Nanobody variants against a DUF433 domain-containing protein

The target is a DUF433 domain-containing protein from Nostocales.

Target sequence: MTFSDKLIKMPINWREHVVSSSDILRGKPRIQGTRIPVSLILGYLATGKTHDQILQEFPDLQQDQILACLDYARDLANFETVAS

Starting nanobody, numbered sequentially along the chain: EVQLVESGGGLVQAGGSLRLSCAASGFTVSDYDMGWYRQAPGKQRVVVASIIGEDEINYANSVKGRFTISRDNAKNTVYLQMNSLKPEDTAVYYCARSEFEGDRLYYSWGQGTQVTVSS

Predicted starting complex, target first:
């Protein structure tokens, strides 16, 4: 990847890729346009699957959506519990 | 027996249109998530358009505004209307039914139909 390629890529924002709706998966976060929950993809990554292996398993997905699952998890990890 | 039979592919000039059909048997298309996928030589099969649930329709960014997926429940058939075709749309197009069994996502694939877009 060249320096120009890095500068062209926009940061992944999970909000553009992950949705919740009460009529699908009872509101669990899922990748937009699919029934694939974010938790399933994070589970695959946690077992050491590569992005290419995940894309082969899930033709409905593109690289940016895998990255969106990671951005979702990053955002949750930054969550601060209000003490009162 | 679940069967999906694609038709409507062929050779078309850039800027042209094709309509693909996916005739389903052995199940009711409205009961399942249905989609169109494509595979160019040497590349992975990827989604083009899908219908999940009753009314959630999604498109790959590369085809949005040019392709339309639709479903005719009376004919148990799913369609892909492809307009403003480009050489980069050249691929084998597959229709598929998808469903979860437990934690595993299963696809039932059709045989595919070739679409070739010449410049």
């Amino acid at each position: 990847m060249t320096f120009s390629d890095k500068l062209i890529k926009m940061p992944i924002n999970w909000r553009e890729h992950v949705v919740s709706s009460s009529d699908i998966l009872r509101g669990k976060p899922r990748i937009q346009g699919t029934r694939i929950p974010v938790s399933l993809i994070l589970g695959y990554l946690a077992t050491g699957k590569t992005h290419d292996q995940i894309l082969q398993e899930f033709p409905d997905l593109q690289q940016d959506q895998i990255l969106a699952c990671l951005d979702y998890a990053r955002d949750l990890a930054n969550f601060e519990t209000v003490a009162s | 027996e679940v069967q999906l039979v694609e038709s409507g592919g062929g050779l078309v000039q850039a800027g042209g249109s094709l309509r693909l059909s996916c005739a389903a048997s052995g199940f009711t298309v409205s009961d399942y998530d249905m989609g169109w996928y494509r595979q160019a030589p040497g590349k992975q099969r990827v989604v083009v358009a899908s219908i999940i649930g009753e009314d959630e329709i999604n498109y790959a960014n590369s085809v949005k505004g040019r392709f339309t997926i639709s479903r005719d429940n009376a004919k148990n058939t799913v369609y892909l209307q492809m307009n403003s075709l480009k050489p980069e749309d050249t691929a084998v197009y597959y229709c598929a039914r998808s469903e979860f069994e437990g934690d595993r996502l299963y696809y039932s694939w059709g045989q595919g139909t070739q679409v070739t877009v010449s410049s």

Every structure and every verdict on binding here comes from computation, not from experiment.

1. The starting nanobody is the first template, the best design so far on which edits are made. What happens with G to W at position 53, in its CDR2?

Prediction: The variant ranks about the same, and the template stays. Glycine only grazes target R35, whereas tryptophan lies against target D23, I24 and R35. Binder Q44 also gains a hydrogen bond to the backbone of target D52. Why these additions bring no benefit is unclear.

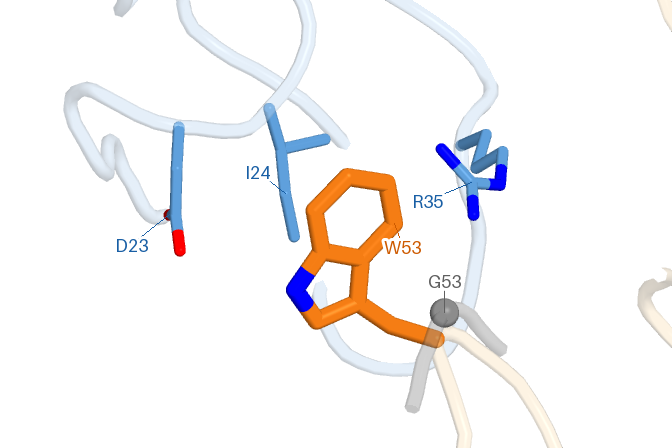
G to W at position 53, with the old residue in gray, the new one in orange and target D23, I24 and R35 in blue. Throughout, dashed lines are the polar contacts of just the one model drawn; some don't hold up in repeat predictions, and the text doesn't count them.

2. How does I to Q at position 52 in CDR2 fare alongside Y to R at position 107 in CDR3?

Prediction: Predicted affinity is far lower, and neither edit is kept. In the template, I52 rests on target I24, G33 and T34, while Y107 meets target P59 and D60 and hydrogen-bonds to the latter. The variant cannot be placed reliably on the target, so lost nonpolar packing is only a possible cause.

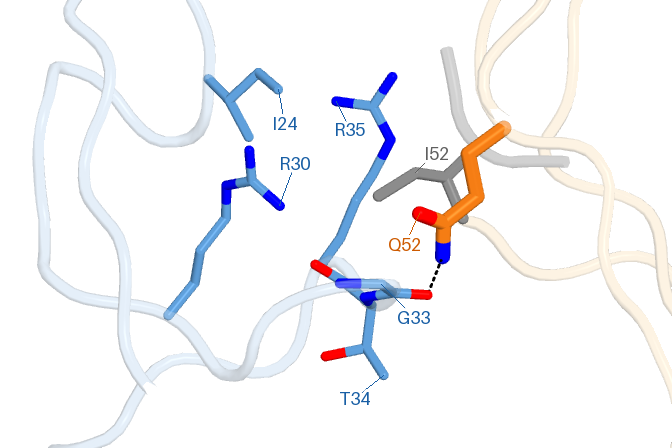
I to Q at position 52, near target I24, G33 and T34.

3. What follows from D to Q at position 33 in CDR1, combined with I to L at position 52?

Prediction: This pair ranks lower. Binder D33 forms a salt bridge with target R35, which glutamine trades for hydrogen bonds to the R35 backbone and target D60. Leucine keeps isoleucine's partners and adds R35, while binder N58 loses its packing against target G33. The missing charge pair may matter, but the edits are not separated.

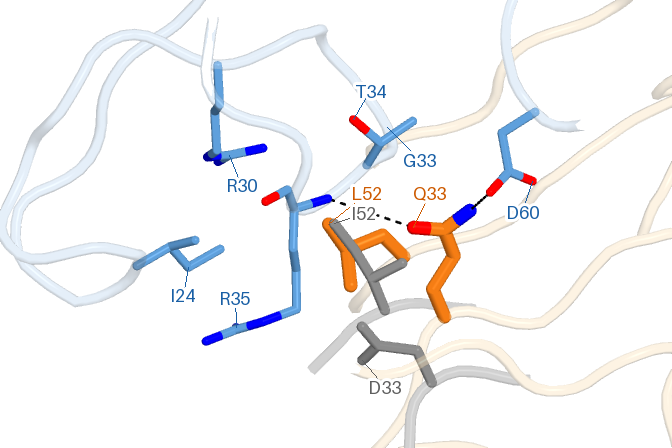
I to L at position 52 and D to Q at position 33, with target I24, T34, R35 and D60.

4. What does I to T at position 52 do on its own?

Prediction: It lowers predicted affinity, so isoleucine stays. The smaller, more polar threonine only brushes target G33, where isoleucine covers I24, G33 and T34. Gains elsewhere, including a salt bridge from binder E54 to target R35, do not compensate. This patch appears to favor nonpolar bulk.

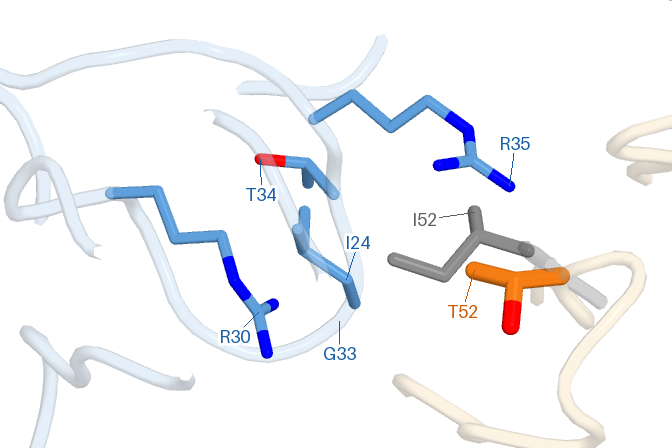
I to T at position 52, beside target I24, G33 and T34.

5. In CDR3, what is the effect of R to K at position 104 with Y to H at position 107?

Prediction: The variant ranks higher and becomes the template, carrying both edits forward. Arginine has no lasting target partner, but lysine forms a salt bridge with target E57. Histidine retains the contact with target P59 and the hydrogen bond to D60, without tyrosine's packing against D60. Binder D103 also settles against target L40. This comparison alone cannot divide the credit.

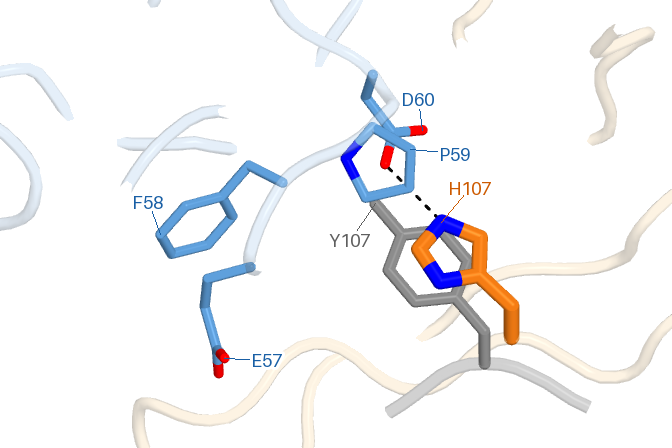
Y to H at position 107, with target E57, F58, P59 and D60.

6. Where do S to Y at position 50 in CDR2 and L to R at position 105 in CDR3 leave the design?

Prediction: It ranks far lower, and both edits are dropped. Tyrosine gives up serine's hydrogen bond to the backbone of target G33. Arginine still contacts leucine's partners, target I36 and F58, and adds a salt bridge with D60, but binder Q44 and F100 lose their packing against target Q56 and R35, respectively. A charge beside two hydrophobic residues may be costly, though either edit could be responsible.

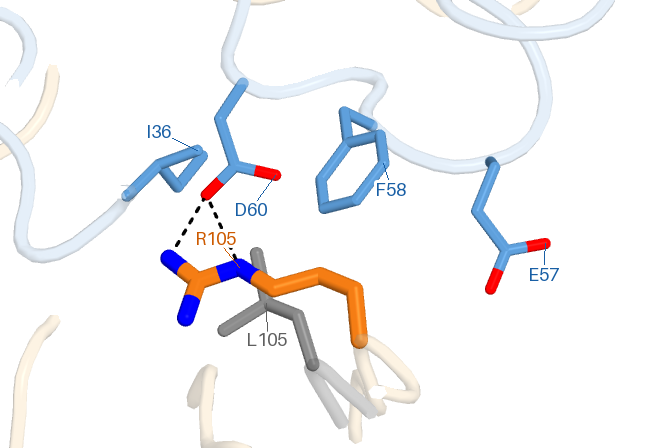
L to R at position 105, among target I36, E57, F58 and D60.

7. Does a charge reversal in CDR2, E to K at position 54, matter?

Prediction: Predicted affinity is essentially unchanged, and the template keeps glutamate. Neither side chain holds a steady contact with the target here, which probably explains the indifference.

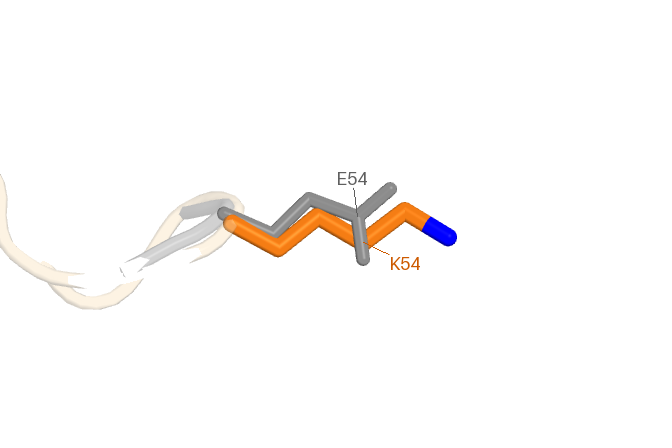
E to K at position 54, with no target residue near enough to draw.

8. What comes of F to D at position 100, in CDR3?

Prediction: Predicted affinity is lower. Phenylalanine spans target R35, I36 and L40, while aspartate scarcely reaches R35, and binder L105 loses contact with target F58. A short acid seems a poor substitute for a ring on this largely hydrophobic surface, even with an arginine nearby.

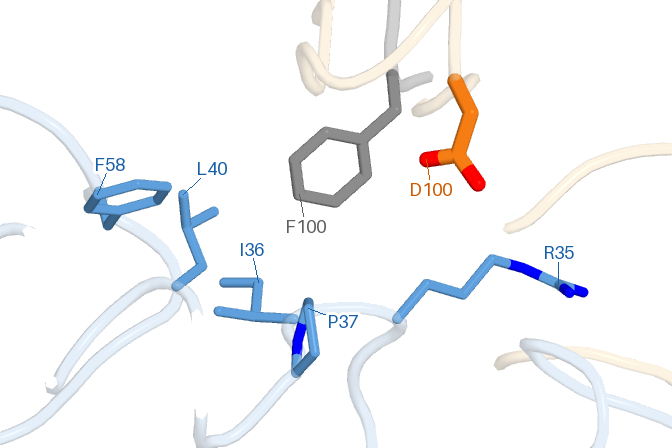
F to D at position 100, facing target R35, I36, L40 and F58.

9. How does S to Y at position 50 fare when paired with G to A at position 53?

Prediction: The variant ranks about level with the template, which stays. Tyrosine exchanges the hydrogen bond to target G33 for packing against T34, and alanine, like glycine, only skims target R35. Binder E54 gains a salt bridge with R35, while binder D33, I52 and E56 lose some packing. This tolerance points toward binder R105 as the main problem in variant 6, although alanine could be compensating here.

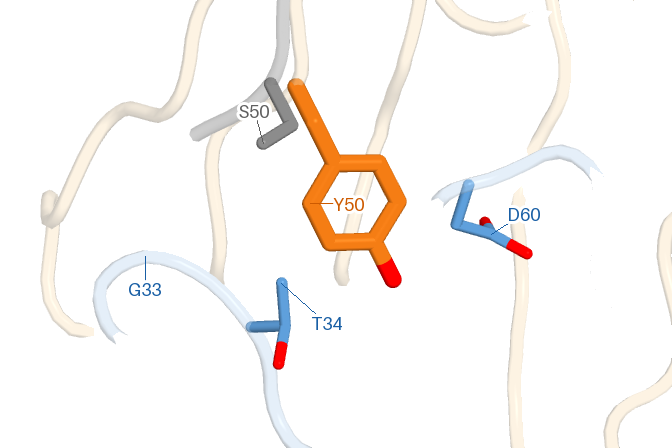
S to Y at position 50, near target G33, T34 and D60.

10. What happens with H to Y at position 107, restoring the starting residue while binder K104 remains?

Prediction: The reversal ranks lower, so histidine is retained. Both rings touch target P59 and hydrogen-bond to D60, and tyrosine also packs against D60. This single edit shows that histidine contributes in its own right, though the contacts do not explain why.

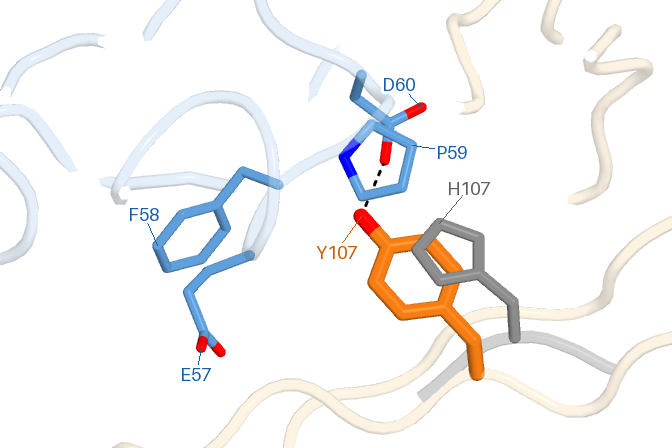
H to Y at position 107, beside target P59 and D60.

11. What results from I to R at position 52 together with D to V at position 103, in CDR3?

Prediction: Predicted affinity is much lower. The template's I52 lies against target G33 and T34, and its D103 against target L40, but the variant yields no trustworthy bound arrangement. Arginine may be unwelcome near target R30 and R35, although valine's share is unknown.

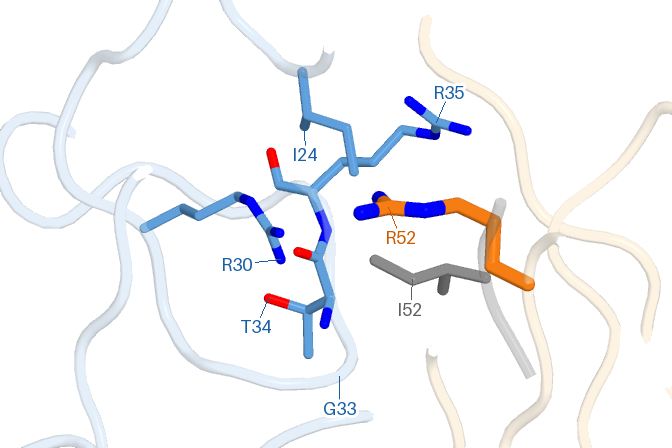
I to R at position 52, overlaid on the template's pose, with target R30, G33, T34 and R35.

12. How does the design respond to D to L at position 103 plus L to K at position 105?

Prediction: It ranks far below the template. The edits replace the residues that meet target L40 (binder D103) and target I36 and F58 (binder L105), and the modelled complex is too uncertain to assign new contacts. As in variant 6, a positive charge at position 105 is a suspect, again not tested alone.

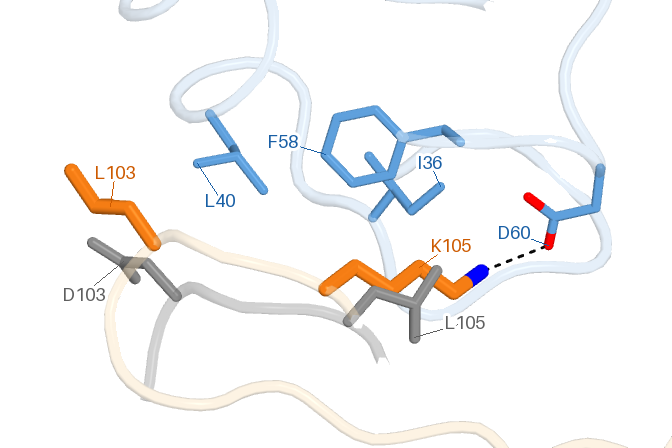
L to K at position 105 and D to L at position 103, with target I36, L40, F58 and D60.

13. What about N to L at position 58 in CDR2, with H to A at position 107?

Prediction: The pair gives far lower predicted affinity. In the template, N58 sits against target G33, and H107 engages target P59 and D60. No dependable pose emerges for the variant. Alanine has neither a ring nor a hydrogen-bonding side chain, a plausible cause, but leucine may also contribute.

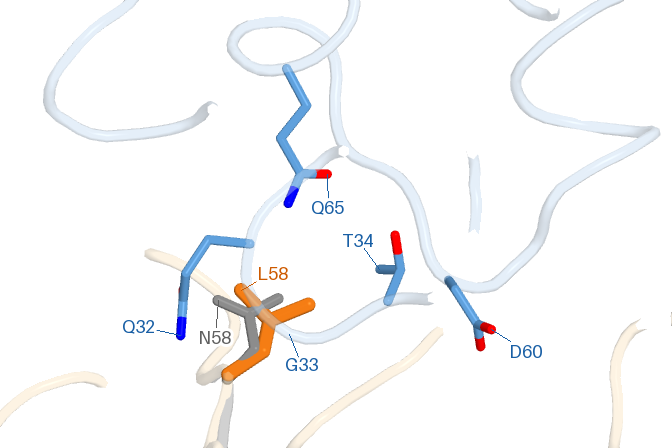
N to L at position 58, near target Q32, G33 and T34.

14. What does N to S at position 58 do alone?

Prediction: Predicted affinity is higher, and this variant becomes the template. Asparagine presses against target G33, whereas serine makes only glancing contact with Q32 and G33. No added contact explains the gain; a smaller polar residue may simply fit more easily beside this target loop.

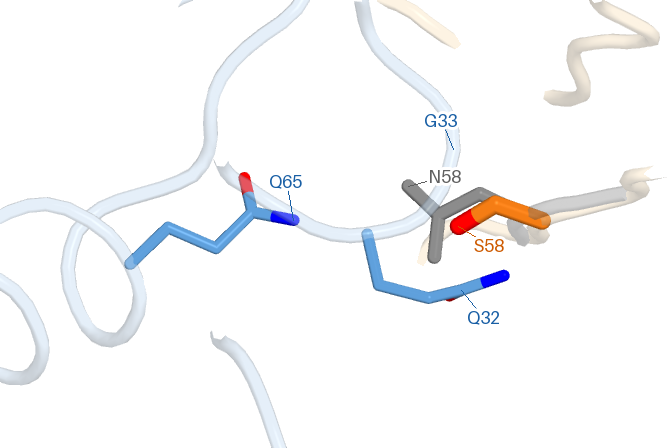
N to S at position 58, with target Q32, G33 and Q65.

15. Next door in CDR2, what is the effect of I to P at position 57?

Prediction: The variant ranks lower and is set aside. The backbone of binder I57 hydrogen-bonds to target Q32, while proline makes no stable contact. Binder E56 also loses its salt bridge with target R30 and its hold on G33, although binder D55 picks up R30. Proline, which lacks an amide hydrogen and restricts the backbone, probably distorts this stretch.

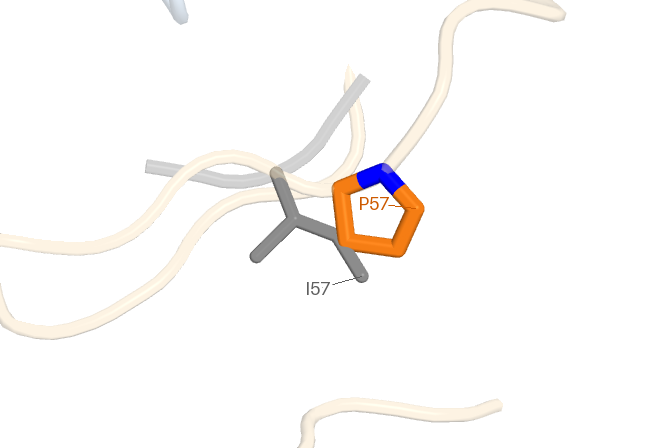
I to P at position 57, with no target residue close enough to show.

16. How do I to V at position 52 and L to Y at position 105 compare with the template?

Prediction: Together they rank lower. Valine keeps the contacts with target G33 and T34, and tyrosine those with I36 and F58. However, binder N61 loses its hydrogen bonds to target Q62 and D64, and binder F100 exchanges target R35 for P37. The altered sizes may shift the wider interface, with neither edit singled out.

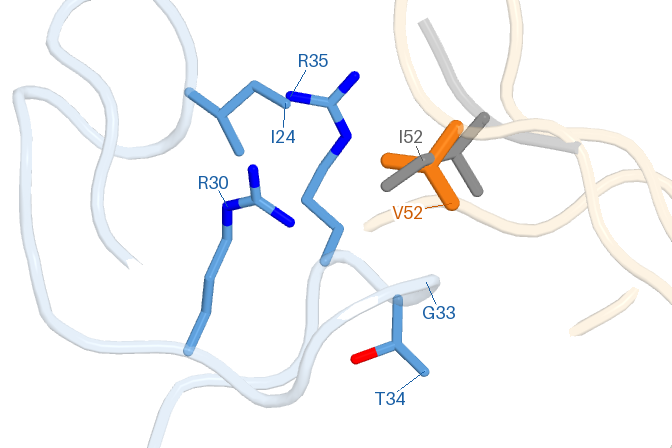
I to V at position 52, near target G33, T34 and R35.

17. What if I to V at position 52 comes with L to N at position 105?

Prediction: Predicted affinity is lower, and the template stands. Valine holds target G33 and T34 and adds R35. Asparagine leaves target I36 and F58 for a hydrogen bond to D60, while binder F100 loses target I36 and L40, and binder W109 loses target P59. A polar residue at 105 may loosen this hydrophobic cluster, though valine's part remains unresolved.

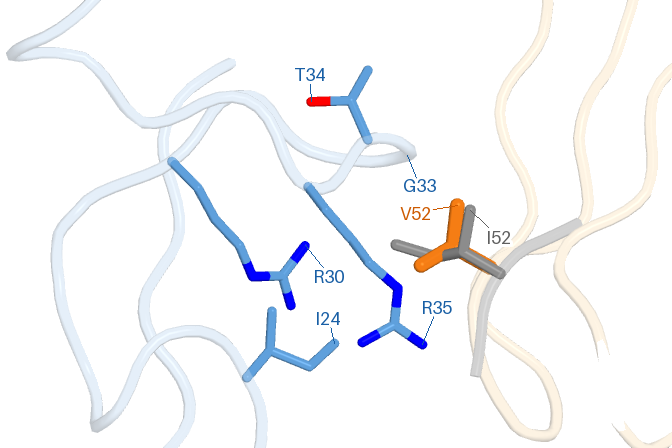
I to V at position 52, with target I24, R30, G33, T34 and R35.

The best design overall is variant 14, which ranks far higher than the start and has a confidently predicted interface. It carries N to S at position 58, R to K at position 104 and Y to H at position 107.

Final sequence: EVQLVESGGGLVQAGGSLRLSCAASGFTVSDYDMGWYRQAPGKQRVVVASIIGEDEISYANSVKGRFTISRDNAKNTVYLQMNSLKPEDTAVYYCARSEFEGDKLYHSWGQGTQVTVSS

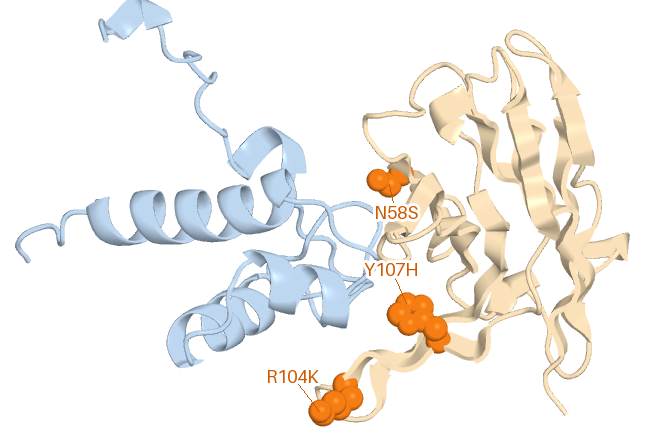
The final complex, with the target in pale blue, the binder in pale orange and side chains that differ from the start as orange spheres.

Against this target, the predictions favor hydrophobic side chains at binder F100 and L105, covering target I36, L40 and F58. Target P59 and D60 form a second anchor, engaged by binder H107, which outranks tyrosine, and by framework residues Y37, V47 and W109. Binder N61 adds hydrogen bonds to target Q62 and D64. Binder K104 is carried along, but its own value is not established.

Along the target loop from R30 to R35, the favored design pairs acidic binder D33 and E56 with target R35 and R30, respectively. It also has nonpolar isoleucine at 52, a small polar serine at 58 and a backbone free to hydrogen-bond at 57. Binder positions 53 and 54 tolerate the edits tried. The predictions argue against threonine at 52, proline at 57 and aspartate at 100 and, less certainly because the evidence comes from paired edits, against charged or strongly polar residues at 52 and 105 or removing the ring at 107.